Engineer: How does a nanobody grip a site that mixes greasy side chains, acidic groups and exposed backbone across a helix and neighbouring strands? That is the problem posed by the ribosomal processing cysteine protease Prp.

The target sequence is MIYVLVAPDRIRVSGHANTAPKGSDIVCAAVSALTLTLIRGLKEIAGMLLYESVESGNICIEWQTVNDTGKALIDTWFLGICGVAENCPCINFIDE

The starting nanobody is AVQLQASGGGFVQPGGSLRLSCAASGFTFSIFRRGWFRQAPGKEREFVSAIGWNSDFTQYADSVKGRFTISRDNSKNTVYLQMNSLRAEDTATYYCAASELLFSVEAGVFAYWGQGTQVTVSS

Structure prediction before any mutation:
Amino acid sequence: MIYVLVAPDRIRVSGHANTAPKGSDIVCAAVSALTLTLIRGLKEIAGMLLYESVESGNICIEWQTVNDTGKALIDTWFLGICGVAENCPCINFIDE
Amino acid sequence: AVQLQASGGGFVQPGGSLRLSCAASGFTFSIFRRGWFRQAPGKEREFVSAIGWNSDFTQYADSVKGRFTISRDNSKNTVYLQMNSLRAEDTATYYCAASELLFSVEAGVFAYWGQGTQVTVSS
């Protein structure tokens, strides 16, 4: 099960595929690629300062301010995550 | 299927107040952003306000800042628009909408729309 949290000042993606059924590894890879690409885009394209923790099965990023480029990147990332979630009940959106 | 139902419109004098409600059902993801748009006769539909998955993530059009307040009650799956200090130019059909996007306020990115409720501000 993959858990996705989105808040105004942070994103957390957690969960683990090391015991998952065949096919779940592809979903974890897609979510990880989307999320790691987002992190790079926020830093390198949007120029945002991130506080980040990137570990296997747990990615957490925080920021104090988000600019218009960062907002567009996060919206794009969220569209990607929702697209994966439409075909996989293993993604669960959570709030705090 | 996603359904949005706007209500609470009516007739009010300038300077008066109204509260609009938008009840929702059928969402796959509870974190979808909700918003209000309005359309006066002969004009394009314009953004009024939006609220994210919690009450602290709000957006307002400049023309309504300080007069309108958006809020949500997640236990009722309902968003509200408190409209104070109403003016004649606020007369319009008000529509509630929902979007999968977290930040954009363009009408084209709101995938789900309710039927409108009429607000008329006249002396």
């Amino acid at each position: 099960m993959i858990y996705v949290l989105v808040a105004p000042d942070r994103i957390r993606v957690s969960g683990h595929a090391n015991t998952a059924p065949k096919g779940s590894d592809i979903v974890c890879a897609a979510v990880s690629a989307l999320t790691l690409t987002l992190i790079r885009g926020l830093k390198e394209i949007a120029g945002m300062l991130l506080y980040e923790s990137v570990e296997s099965g747990n990615i957490c990023i925080e920021w104090q301010t988000v600019n218009d480029t960062g907002k567009a990147l996060i919206d794009t990332w969220f569209l990607g995550i929702c697209g994966v979630a439409e075909n996989c009940p293993c993604i669960n959106f959570i709030d705090e | 299927a996603v359904q949005l139902q706007a209500s609470g419109g009516g007739f009010v004098q300038p300077g008066g107040s109204l509260r609009l409600s938008c009840a929702a059902s059928g969402f796959t993801f509870s974190i979808f952003r909700r918003g209000w748009f309005r359309q006066a006769p002969g004009k394009e539909r314009e953004f009024v306000s939006a609220i994210g998955w919690n009450s602290d993530f709000t957006q307002y059009a400049d023309s309504v800042k300080g007069r309108f307040t958006i809020s949500r009650d997640n236990s009722k799956n309902t968003v509200y628009l408190q409209m104070n200090s109403l003016r004649a130019e606020d007369t319009a059909t008000y529509y509630c909408a929902a979007s999968e996007l977290l930040f954009s306020v363009e009408a084209g990115v709101f995938a789900y729309w309710g039927q409108g409720t009429q607000v008329t501000v006249s002396s």

Analyst: All the structures and binding effects we discuss are computed predictions, not measurements. Numbering runs sequentially along each chain, without an antibody scheme. Each candidate is built on the incumbent, the best design so far, and compared with it.

Engineer: Which way do W53F and L101G shift predicted affinity?

Analyst: Downward; it likely drops. In CDR2, W53 touches target V6 and hydrogen-bonds to its backbone, while L101 in CDR3 rests on target helix residues D75 and L79. The candidate cannot be placed reliably. Losing the indole or the leucine side chain could be responsible.

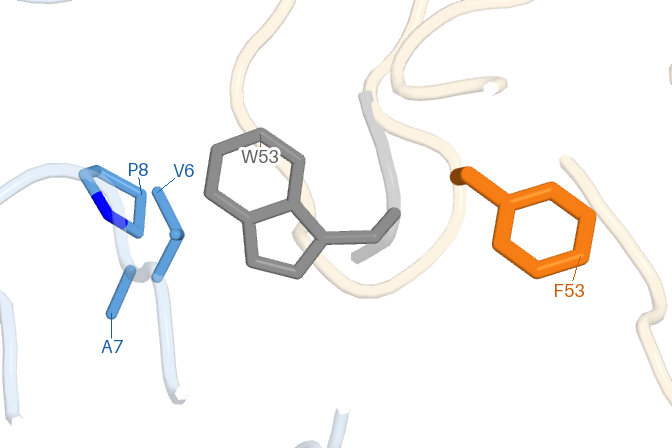
W53F is overlaid on the earlier pose near target V6, A7 and P8, with the old side chain gray, the new one orange and target residues blue. In every panel, a dashed line is a polar contact in that particular model; the discussion ignores those that don't recur across predictions.

Engineer: Are F103L and S104A favourable for binding?

Analyst: No, they are predicted to be unfavourable. F103 lies against target K71, I74 and D75, and both binder positions make backbone hydrogen bonds to D75. No dependable pose emerges afterwards; leucine may cover the helix less well than a ring.

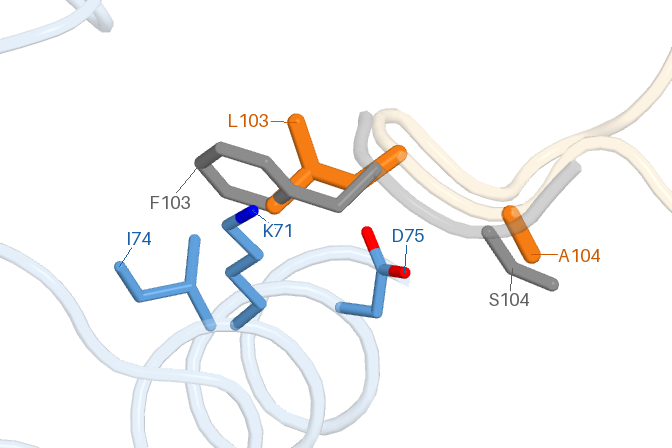
F103L and S104A are shown with target K71, I74 and D75.

Engineer: Do S55R and A111D sacrifice binding strength?

Analyst: No, predicted strength improves, and this candidate becomes the incumbent. Neither position, in CDR2 and CDR3 respectively, touches the target consistently before or after, so contacts do not explain the gain.

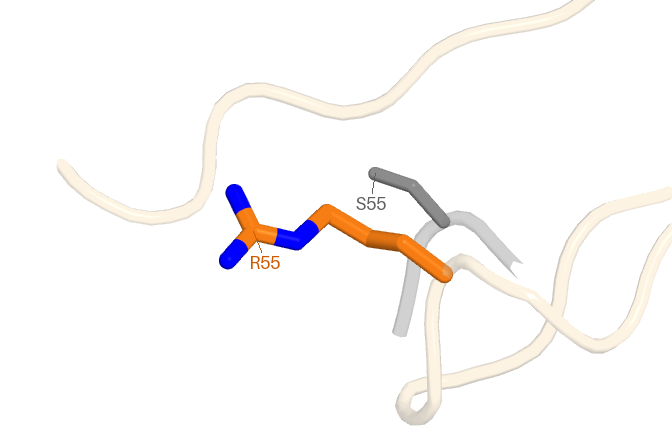
S55R is shown with the old binder overlaid on the new pose and no target residue near enough to draw.

Engineer: Where do F57L and S104F take affinity?

Analyst: Downward in the prediction. In CDR2, F57 covers target V6, A7 and P8, whereas leucine makes no lasting contact. F104 keeps the backbone bond to target D75 and reaches A72. The pose shifts: binder E100 meets target C82, but W53 loses target F78, F93 and a hydrogen bond to the I94 backbone. Either swap could be at fault.

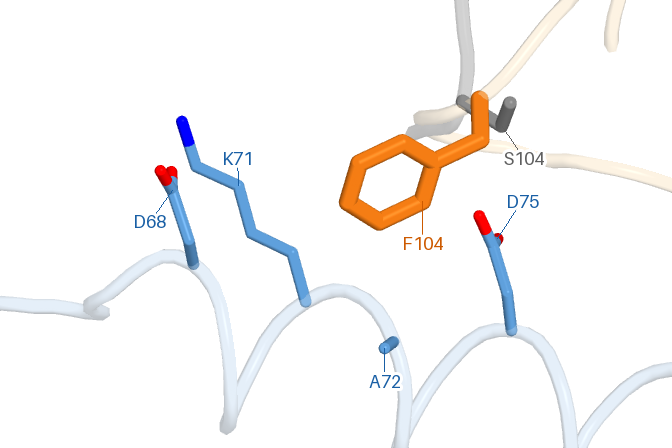
S104F is shown with target D68, K71, A72 and D75.

Engineer: Is V109E a favourable swap?

Analyst: Yes, it is computed to be favourable and is carried forward. This CDR3 position has no stable target contact with either side chain. Elsewhere, binder R55 gains a salt bridge to target D95, while W53 loses target F78 and S104 loses its bond to target D75. The benefit may be indirect.

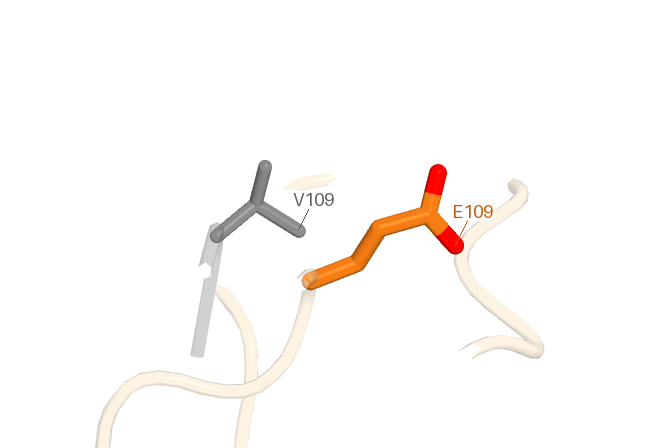
V109E is shown with no target residue within drawing range.

Engineer: Do I31R and D56Q cost binding strength?

Analyst: No, modelled strength improves, and both join the incumbent. In CDR1, I31 touches target F78 and F93; arginine keeps only F93. In CDR2, D56 merely grazes target P8, while glutamine settles against A7 and P8. Binder R55 loses its salt bridge. A longer, neutral side chain may suit that nonpolar patch, though neither swap is isolated.

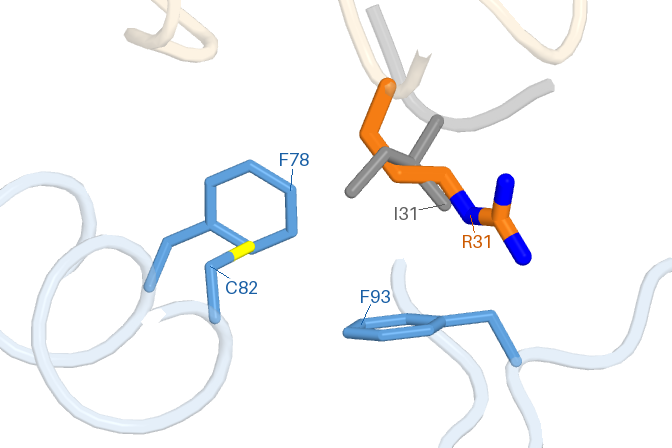
I31R is shown with target F78, C82 and F93.

Engineer: Predict how affinity moves with W53N and L101V.

Analyst: It likely falls sharply. W53 rests on target F93, whereas asparagine only brushes V6, F93, I94 and D95. V101 retains target D75 and L79. Binder Q56 loses target A7 and P8, although N54, R55 and E100 gain contacts with target A7, D95 and C82, respectively. Losing the broad aromatic surface is a plausible cause.

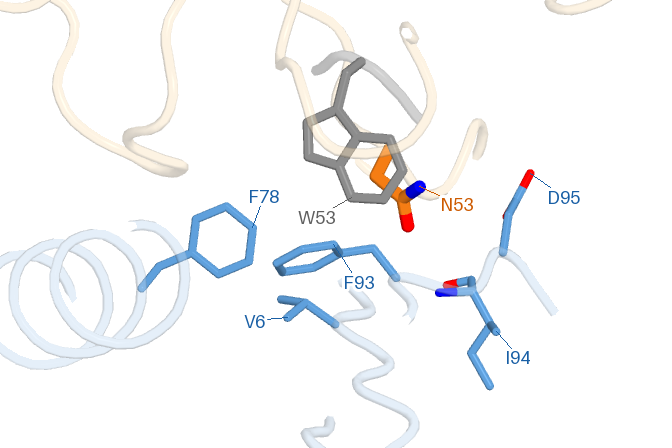
W53N is shown with target V6, F78, F93, I94 and D95.

Engineer: Would T58I and E100K favour binding?

Analyst: Yes, the prediction is favourable, and both are kept. Position 58 in CDR2 makes no sustained contact either way, and position 100 in CDR3 skims target F78 and L79 before and after. The starting E100 lies near target E86, so reversing its charge might ease repulsion, but the contacts show no clear cause.

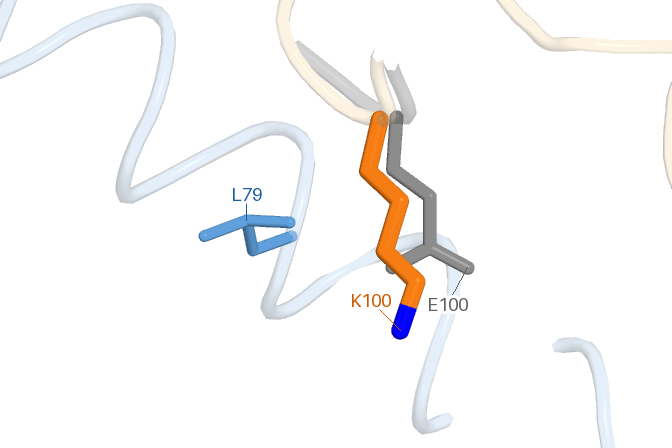
E100K is shown with target L79.

Engineer: Is strength given up with N54I and L101R?

Analyst: Yes, a large loss is predicted. In CDR2, N54 hydrogen-bonds to the backbone of target V6; isoleucine touches V6, but its side chain cannot form that bond. R101 keeps target D75 and loses L79, and binder Q56 loses target A7. Both polar and nonpolar losses may contribute.

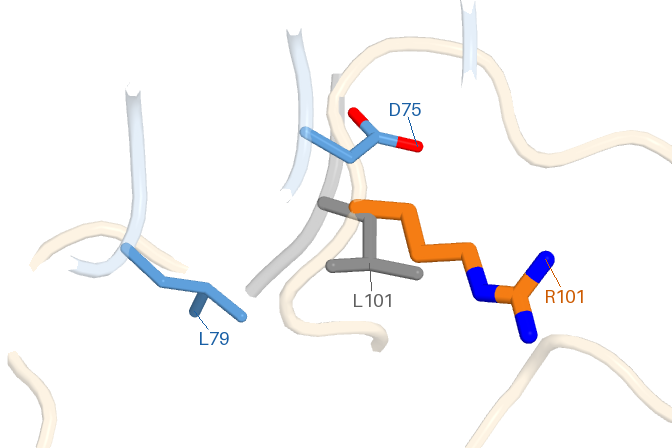
L101R is shown with target D75 and L79.

Engineer: In which direction do L101Y and L102K move affinity?

Analyst: Steeply downward, by prediction. L101 contacts target D75 and L79, while its CDR3 neighbour L102 nestles against target V6 and F78 and bonds to D75 through its backbone. The candidate has no trustworthy pose. Putting lysine's charge against those hydrophobic residues is probably costly.

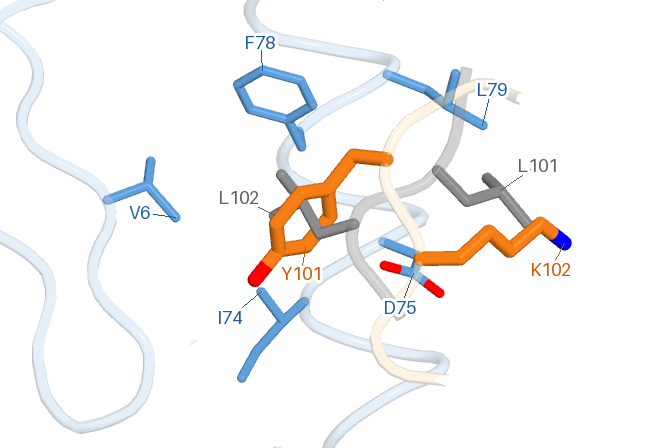
L101Y and L102K are shown with target V6, I74, D75, F78 and L79.

Engineer: Are R31G and F103Y helpful for binding?

Analyst: No, they are expected to be unfavourable. Glycine gives up R31's contact with target F93, and binder W53 loses target F78, which it touches in the incumbent. Y103 preserves the contacts with target K71, I74 and D75, including the backbone bond. The lost packing may matter, though the added hydroxyl could too.

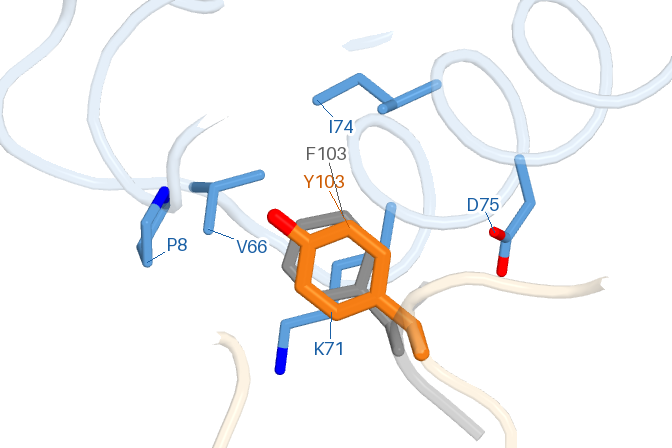
F103Y is shown with target P8, V66, K71, I74 and D75.

Engineer: Do N54D and F57L sacrifice strength?

Analyst: Yes, much of the predicted strength goes. D54 loses the bond to target V6's backbone and only grazes V6, A7 and D95. L57 keeps target A7 and P8 but loses V6, and binder Q56 loses A7. New W53 contacts with target I94 and D95, and an R55 salt bridge to D95, do not compensate. Aspartate lacks asparagine's hydrogen-bond donor, which may be part of the cause.

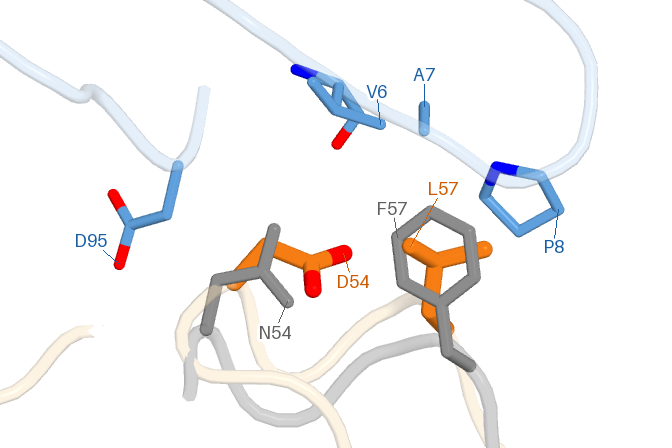
F57L and N54D are shown with target V6, A7, P8 and D95.

Engineer: What shift in affinity is expected from L101W and L102E?

Analyst: A large drop is likely. The two leucines together cover target V6, D75, F78 and L79, and their replacements yield no reliable placement. A charge at binder position 102 again accompanies a heavy loss, suggesting that it needs a nonpolar side chain, although tryptophan's bulk may contribute.

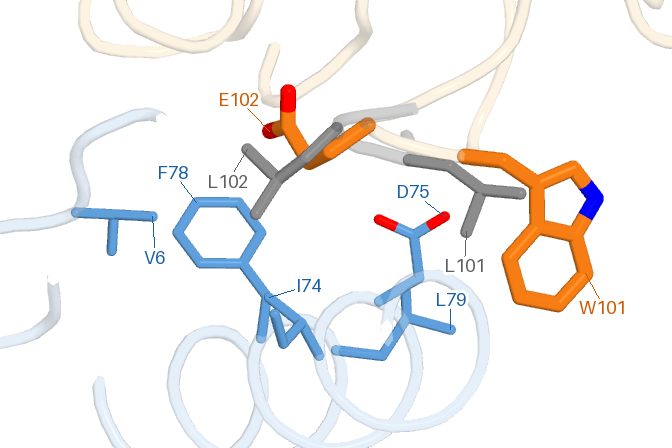
L102E and L101W are shown with target V6, I74, D75, F78 and L79.

Engineer: Is pairing N54I with L102H favourable?

Analyst: No, it is modelled as strongly unfavourable. N54 bonds to target V6's backbone and L102 sits against V6 and F78; the new pose is too uncertain to describe. The pair plausibly mismatches both spots, removing a polar amide from one and adding a polar ring to the other.

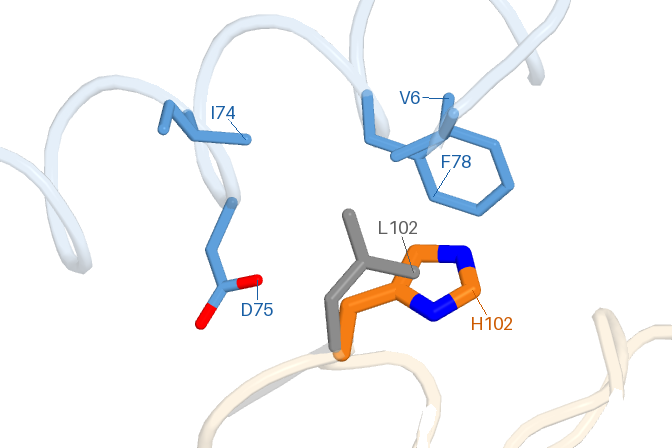
L102H is shown with target V6, I74, D75 and F78.

Engineer: Do L101W and F103Y cost any strength?

Analyst: Yes, computed strength falls a long way. Yet W101 still touches target D75 and L79, and Y103 retains target K71, I74 and D75 with the backbone bond. The contacts leave this unexplained; the larger side chains may fit less comfortably.

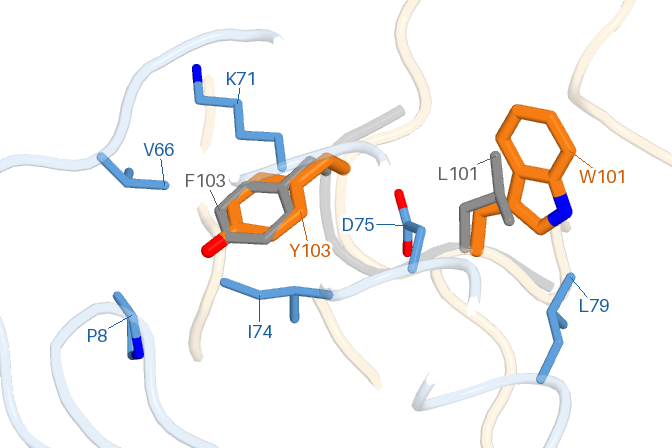
F103Y and L101W are shown with target P8, V66, K71, I74, D75 and L79.

Engineer: Which way does affinity go with W53F and K100Q?

Analyst: Neither way; predicted affinity is about the same, so the incumbent stays. F53 keeps target F78 and F93 and adds V6, while Q100 skims target F78 and L79 as lysine does. A smaller aromatic ring seems adequate, which casts suspicion on glycine in the earlier W53F and L101G pair, although the background differs.

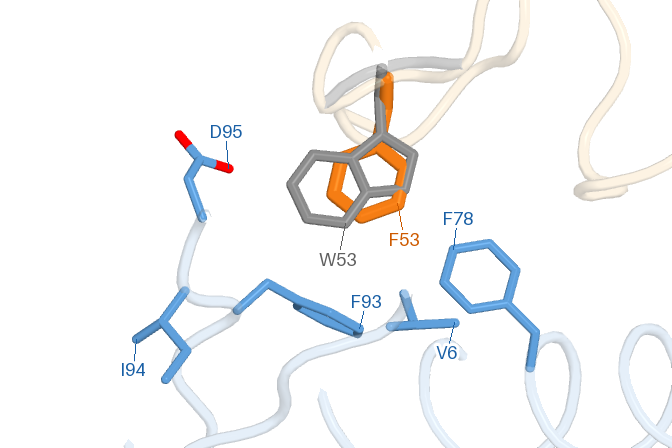
W53F is shown with target V6, F78, F93, I94 and D95.

Engineer: Is L101K favourable for binding?

Analyst: It is predicted to be neutral, and the incumbent keeps leucine. Lysine maintains the contacts with target D75 and L79, perhaps because its hydrocarbon stem stands in for leucine. Binder E109 also comes near the like-charged D75.

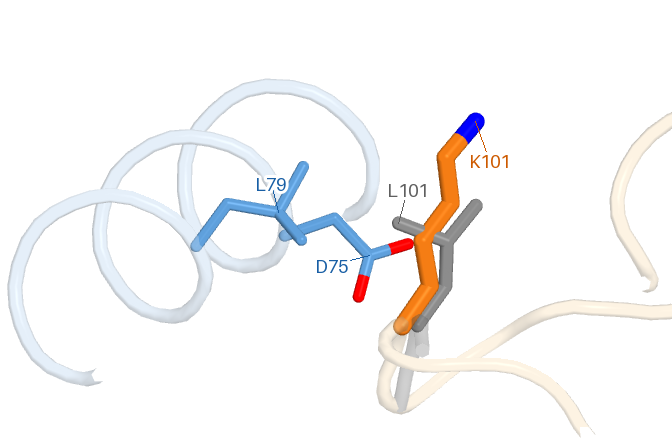
L101K is shown with target D75 and L79.

Engineer: Is binding strength sacrificed with R31E and F57H?

Analyst: Yes, the predicted loss is large. E31 lets go of target F93. H57 still covers target V6, A7 and P8, but binder L102 loses V6. The charge reversal, or a more polar ring on a nonpolar patch, could account for it.

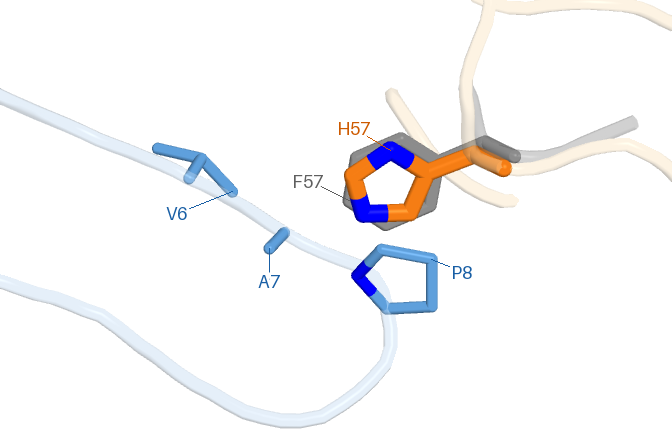
F57H is shown with target V6, A7 and P8.

Engineer: Predict the direction of affinity for R31F and F57Y.

Analyst: Downward; it likely drops a great deal. F31 retains target F93, and Y57 retains target V6, A7 and P8 while adding a hydrogen bond to A7's backbone. Binder L102 again loses V6. The new bond may not repay the cost of stripping water from the hydroxyl, but the two swaps cannot be separated.

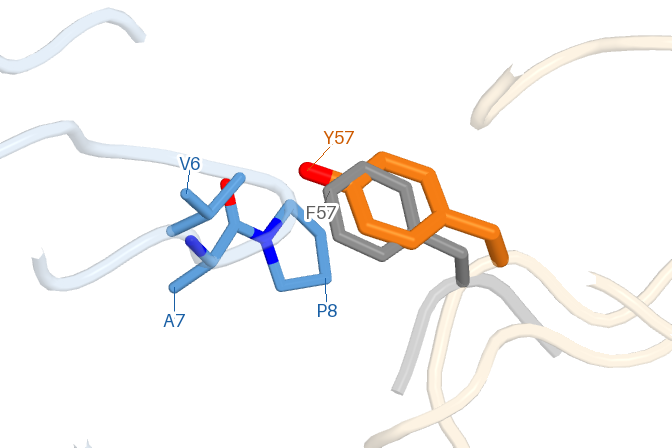
F57Y is shown with target V6, A7 and P8.

Engineer: Which design ranks best overall?

Analyst: The incumbent carrying I31R, S55R, D56Q, T58I, E100K, V109E and A111D. It ranks far above the start, and its interface is predicted with confidence.

Its sequence is AVQLQASGGGFVQPGGSLRLSCAASGFTFSRFRRGWFRQAPGKEREFVSAIGWNRQFIQYADSVKGRFTISRDNSKNTVYLQMNSLRAEDTATYYCAASKLLFSVEAGEFDYWGQGTQVTVSS

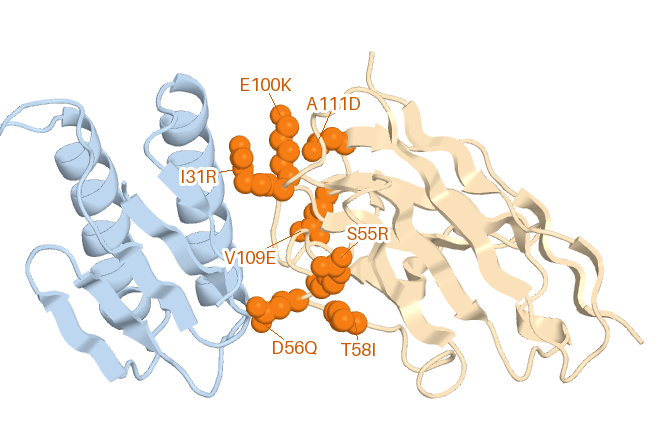
The final complex is shown with the target pale blue, the binder pale orange and side chains that differ from the start as orange spheres.

Engineer: What does this target want from a binder?

Analyst: The predictions favour hydrophobic packing supported by hydrogen bonds involving backbone. In CDR3, L102 spans target V6 and F78, F103 lies along target K71, I74 and D75, and both backbones bond to D75. Binder position 101 accepts leucine or lysine against target D75 and L79.

In CDR2, they favour an aromatic at 53 against target F78 and F93, asparagine at 54 for the V6 backbone, and Q56 and F57 over target A7 and P8. R31 in CDR1 adds contact with target F93. Some gains also come from positions without direct contact.

They argue against charged or polar residues at 102, large aromatics at 101, a small polar residue at 53, and the replacements tried for R31, N54, F57 and F103. Those warnings come from paired swaps, so each is an inference.